The target is an IraD/Gp25-like domain-containing protein from Tessaracoccus. Its binding site is a mostly helical surface on which hydrophobic side chains lie among histidines and charged residues.

Target sequence: MSIVSRPAPAQPVRAPRQALSLAGAVVETILGRRPLHQLRPHLSGHAFLSLARYVEDPHLRRAAIRRVRSQMPTERAVEASVTLDLDGRALTCVLRLDVRRGAWRCTHLTVLTPLGAVAA

Starting minibinder, 90 residues: GSKNDPDEVKGFTFDELKYLRRVHKKMIKGFKKQMKWKEKNFDELTKGYSKEERKEAKKELKEMKKQSKINKKNIKEDLKEIEERLKKLQ

Predicted complex (target, then binder):
């Protein structure tokens, strides 16, 4: 057995492509670019309730995606933060995604402004 | 959602379940509209396609229809669970 091993990479752990694709799809749905029924199997019931409520807000449909950031608090979880530009203001979509039985699901969704959470 | 996903209806209030019932019914109607539109407009959507490209587009439409039916069935099962939970909370 070698007594010397390579150190772990210094780079941050990158979120899986599947999880980031789902996060993008959730945000596209909020922006009115994807039908809600395509998302239903990919969210927990509580996250889906939040998504359905955000979809009813017509002001969010005008927003543009500015930045996506993510981290993996565990090997089976992604926390994603999507900055939206709406009428010169920044909004942040905060998502939690978890893998179960090989499938990623969004388990939490909140839209924040600098002044607080947008009602879902 | 499926019969084996216990989180689909747990912990919702009566008002939340009524809202989710309305949303699921609307989603089911949306499947019919979306697929009907794509089938009706297939010739226009594939205008200018080669014969081989048109064959491939038909295969993609058939697969999309199959996946849409599966998703719709799962949404109907979710709706049934929501309705059963509403009865228990009456």

The target's helices contribute L36, H37, Q38, R40, P41, G45, H46, F48, L49, A52, R53 and E56 to the site, its loops P35 and S44, and a strand R105. All structures and outcomes here come from computation, not measurement. Each variant is made from, and compared with, the parent sequence, the best design up to that point. Mutations are always in the binder.

Problem: D7, in helix 1, has no steady target contact, while L20, in helix 2, rests against target F48 and L49. What does D7N + L20I do?

Solution: The modelled interaction gets weaker, and the binder cannot be placed reliably. Isoleucine branches closer to the backbone and may fit this hydrophobic patch less well, though D7N could also contribute.

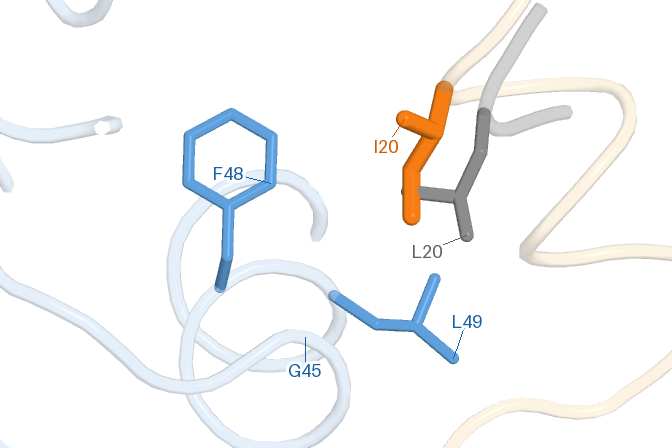
L20I overlaid on the parent pose near target G45, F48 and L49, with the old side chain gray, the new one orange and target residues blue. In every panel, a dashed line is a polar contact in that particular model; the description keeps to bonds found in a majority of the models.

Problem: I75, in helix 3, touches target H37 and R40. How does I75F fare?

Solution: It is a predicted loss. No dependable pose emerges, but the ring may be too bulky for the space isoleucine occupies.

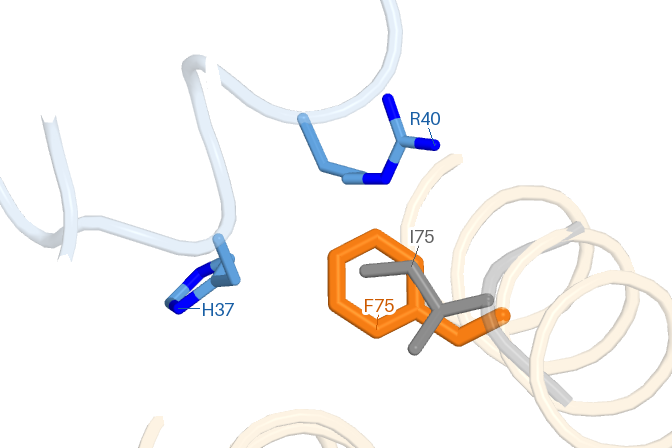
I75F overlaid on the parent pose beside target H37 and R40.

Problem: Y19, in helix 2, lies against target L49, A52, R53 and E56, hydrogen bonding to E56 and the A52 backbone. What happens when Y19F removes its hydroxyl?

Solution: The modelled interaction gets much stronger, and this variant becomes the parent sequence. F19 keeps the same neighbours without the hydrogen bonds. Binder R22 gains a salt bridge to target E56, while binder H24 loses its hydrogen bond to target R40. The hydroxyl may have cost more to bury than its bonds repaid, and removing it may free E56 to pair with R22.

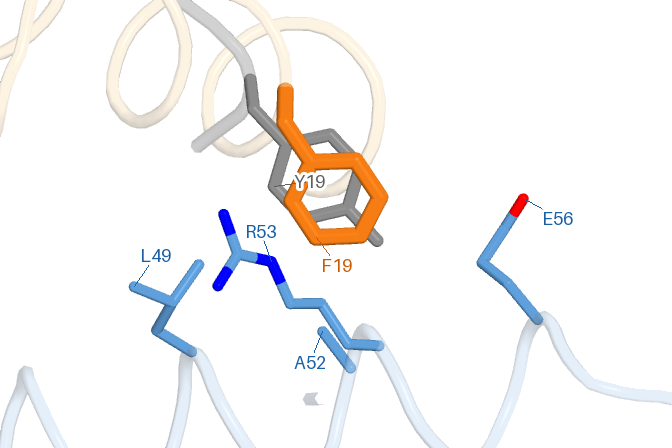
Y19F among target L49, A52, R53 and E56.

Problem: Neither K3, in the N-terminal loop, nor M64, in helix 3, touches the target consistently. What follows from K3F + M64E?

Solution: A large predicted gain follows, and both mutations are carried forward. F3 settles against target G45, while E64 makes no lasting contact. Binder S2 now touches target R40 and forms a backbone hydrogen bond with target R105, to which binder N4 also bonds. Binder N71 leaves target P41. The ring may anchor the loop on the backbone that glycine leaves exposed, although this pair alone cannot separate the two mutations.

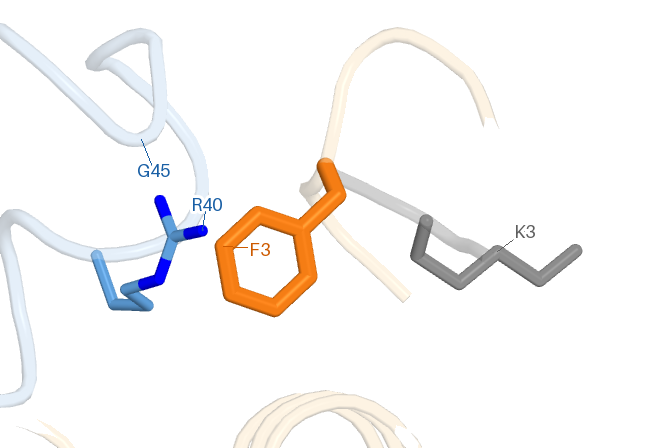
K3F near target R40 and G45, with the old binder overlaid on the new pose.

Problem: F3 now lies against target G45. What is the effect of F3Q?

Solution: The modelled interaction gets much weaker. Q3 finds no steady partner, and binder S2 and N4 lose the contacts just described. Since E64 is still present, this points to phenylalanine as the source of the previous gain, probably by holding the loop in place.

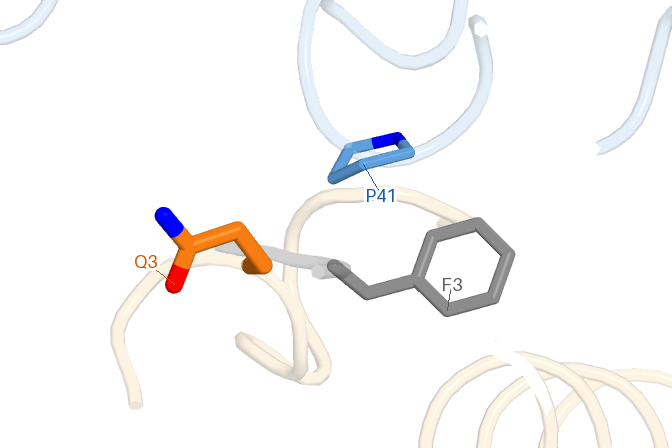
F3Q near target P41, with the old binder overlaid on the new pose.

Problem: Loop residue F12 covers target G45, H46 and L49, and E16, in helix 2, also touches L49. How does F12I + E16D compare?

Solution: The predicted loss is large. I12 reaches only H46, while D16 keeps L49 and adds a salt bridge to target R53. Binder E8 pairs with target R105, but S2 and N4 lose their hold. The new salt bridges apparently cannot replace the ring's coverage and the loop contacts, though neither mutation is tested alone.

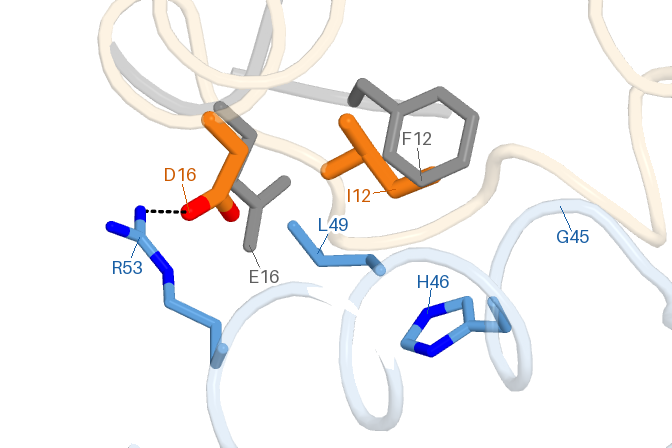
F12I + E16D with target G45, H46, L49 and R53.

Problem: In helix 2, M27 contacts target L36, H37 and F48, and Q34 hydrogen bonds to H37. What does M27N + Q34E change?

Solution: The modelled interaction stays about level, so the parent sequence stands. N27 touches only H37, while E34 hydrogen bonds to target H37 and Q38. Binder H24 gains contact with target R40, S2 loses it, and I75 leaves target H37. The added polar bonding may offset the reduced packing.

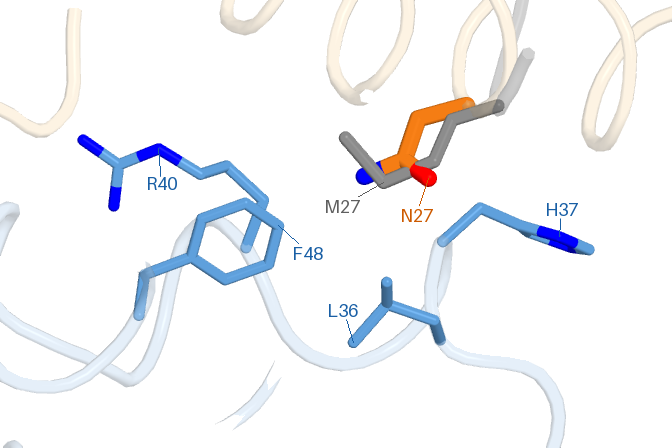
M27N beside target L36, H37, R40 and F48.

Problem: E16 leans on target L49, and F31, further along helix 2, on target H37. What comes of E16W + F31T?

Solution: This is a large predicted loss, with no trustworthy placement of the binder. Tryptophan may crowd the surface around L49, or threonine may cover H37 poorly and unsettle the helix. Either or both could be responsible.

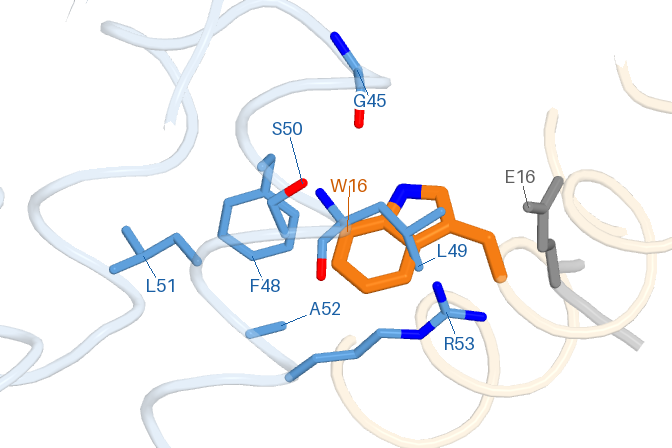
E16W overlaid on the parent pose near target G45, F48, L49, A52 and R53.

Problem: M27 lies among target L36, H37 and F48. How does M27H fare on its own?

Solution: The modelled interaction gets far weaker, and the pose becomes uncertain. Because asparagine was tolerated alongside Q34E, polarity alone is an incomplete explanation. A rigid ring may fail to fit where flexible methionine or smaller asparagine can.

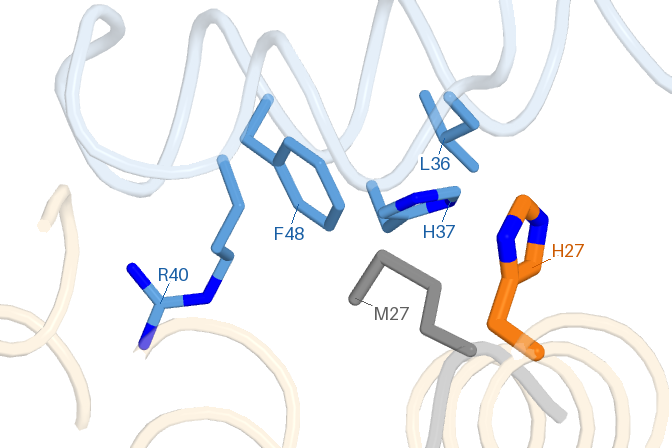
M27H with target L36, H37, R40 and F48.

Problem: Loop residue S2 touches target R40 and makes a backbone hydrogen bond with target R105. What does S2V do?

Solution: It brings a predicted loss. V2 keeps both contacts and adds target P41, and binder Q34 gains a hydrogen bond to target Q38, while binder E8 stops resting on target H46. These contacts do not clearly explain the result.

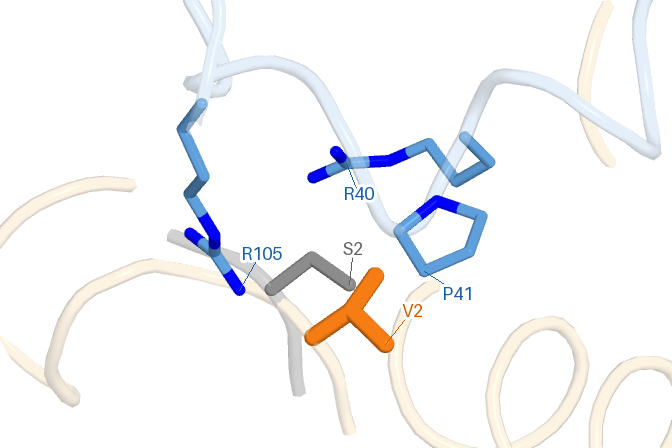
S2V near target R40, P41 and R105.

Problem: F31 rests against target H37, and Q34 hydrogen bonds to the same histidine. What is the result of F31I + Q34Y?

Solution: The modelled interaction gets stronger, and both mutations join the parent sequence. I31 still touches H37, while Y34 trades the hydrogen bond for packing against target P35 and H37. Aromatic rings often sit well against proline and histidine, which may help here, but the credit belongs to the pair.

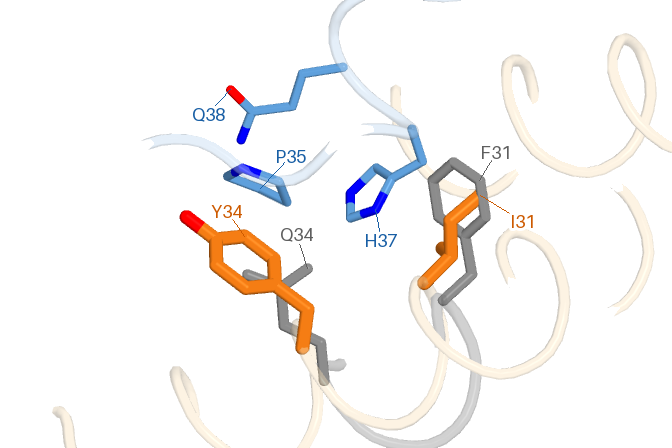
F31I + Q34Y beside target P35, H37 and Q38.

Problem: F12 covers target G45, H46 and L49, and M27 now meets target L36, H37, R40 and F48. How does F12I + M27S turn out?

Solution: The result is a large predicted loss, and no reliable complex is found. Shrinking both side chains probably strips packing from two parts of the site at once.

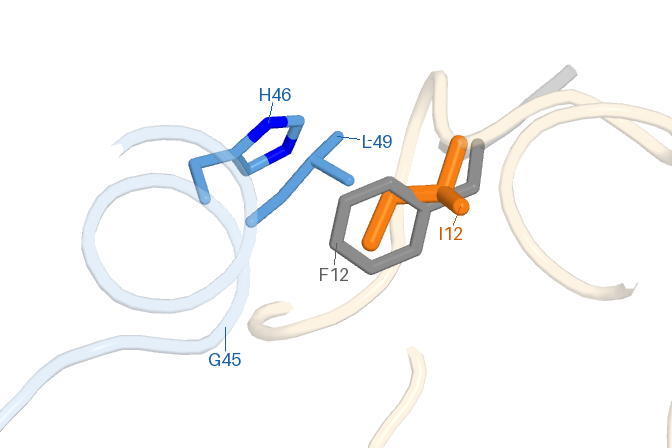
F12I with target G45, H46 and L49.

Problem: L20 sits against target F48 and L49, while D78, in helix 3, forms a salt bridge with target R40. What happens with L20K + D78N?

Solution: The modelled interaction gets much weaker, leaving the binder's position unresolved. Lysine would bring a charge to a hydrophobic patch, and asparagine removes the charge that paired with R40. Both are plausible causes.

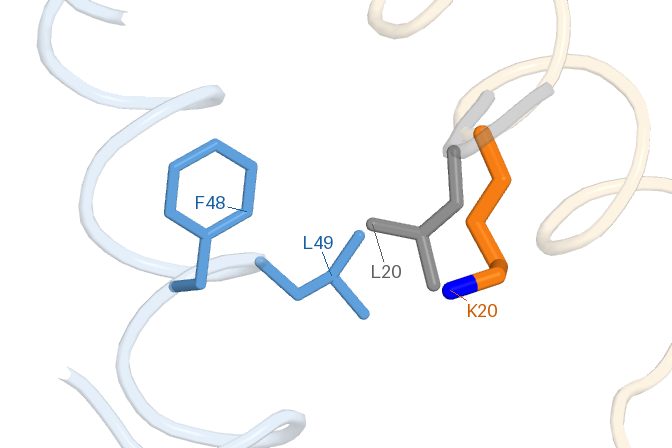
L20K beside target F48 and L49.

Problem: F12 spans target G45, H46 and L49, whereas G30, in helix 2, only grazes target H37. What does F12H + G30N yield?

Solution: It yields a predicted loss. H12 retains only H46, and N30 remains at the fringe of H37. Binder D7 gains a salt bridge to target R100, but S2 and F3 lose their contacts. The smaller, more polar ring may substitute poorly for phenylalanine, although an effect of G30N cannot be excluded.

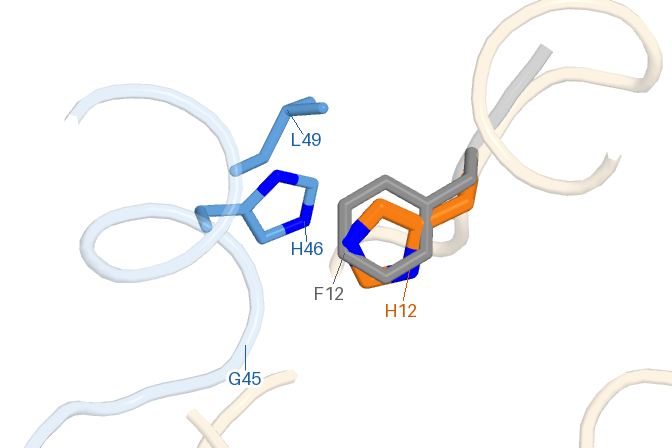
F12H near target G45, H46 and L49.

Problem: E8, in helix 1, rests on target H46 and hydrogen bonds to the backbone of target G45 and H46, both of which F12 covers along with L49. What is the effect of E8S + F12S?

Solution: The modelled interaction gets far weaker. Neither serine holds a steady contact, and binder S2 and F3 also let go. Binder E16 gains a salt bridge to target R53 and Y34 a hydrogen bond to target Q38, without compensating. The serines are probably too short to reach the surface.

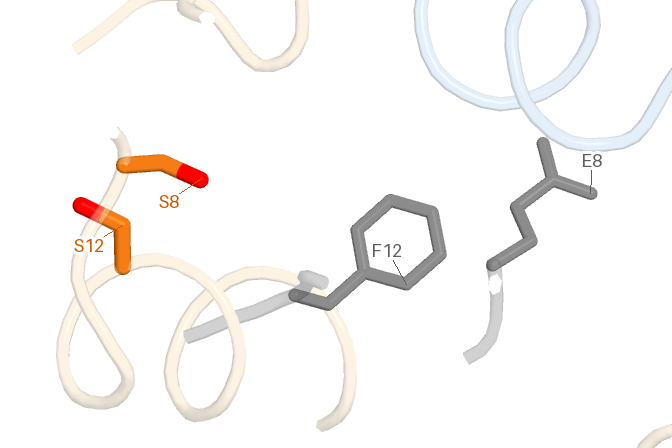
E8S + F12S, with the old binder overlaid on the new pose and no target residue close enough to draw.

Problem: V23, in helix 2, contacts target F48 and A52. How does V23A compare?

Solution: The modelled interaction is essentially unchanged, and the parent sequence keeps valine. A23 only brushes those residues, suggesting that valine's extra packing contributes little.

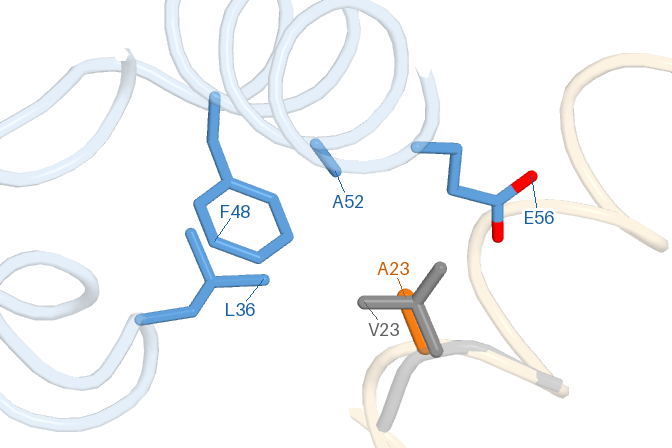
V23A among target L36, F48, A52 and E56.

The best design overall carries K3F + Y19F + F31I + Q34Y + M64E. It shows a large predicted gain over the start, and its interface is modelled with confidence.

Final sequence: GSFNDPDEVKGFTFDELKFLRRVHKKMIKGIKKYMKWKEKNFDELTKGYSKEERKEAKKELKEEKKQSKINKKNIKEDLKEIEERLKKLQ

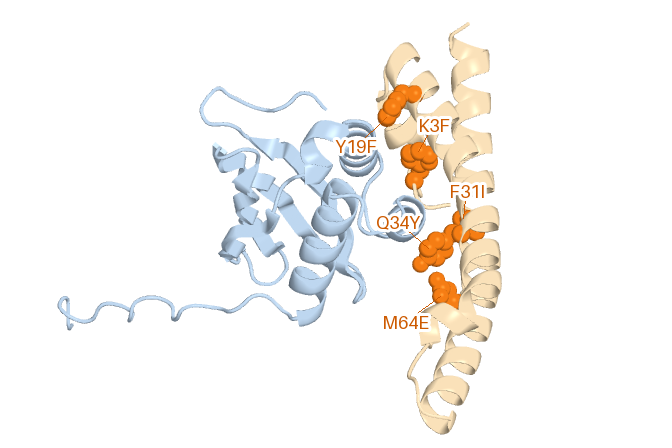
The whole final complex, with the target pale blue, the binder pale orange and side chains that differ from the start as orange spheres.

The predictions favor a binder that covers the target's surface from G45 to E56 with nonpolar rings. Phenylalanine is preferred to glutamine at binder position 3, against target G45, and to tyrosine at position 19, against target L49, A52, R53 and E56. Single mutations support both choices. They also favor keeping F12 over target G45, H46 and L49, and L20 against target F48 and L49, although that evidence comes from paired mutations. Around target P35 and H37, the preferred set is flexible M27 with I31 and aromatic Y34 together, and isoleucine at position 75 beside target R40.

Polar contacts surround this packing in the model: binder E8 with the target's G45 and H46 backbone, S2 with target R105, R22 with target E56, N71 with the target's H37 backbone, and H24 and D78 with target R40. Position 23 tolerates alanine. The predictions argue against histidine at 27, phenylalanine at 75 and valine at 2, and less directly against smaller or polar residues at 12 and a charge at 20. Extra salt bridges or hydrogen bonds give no predicted gain here when aromatic packing is lost along the way.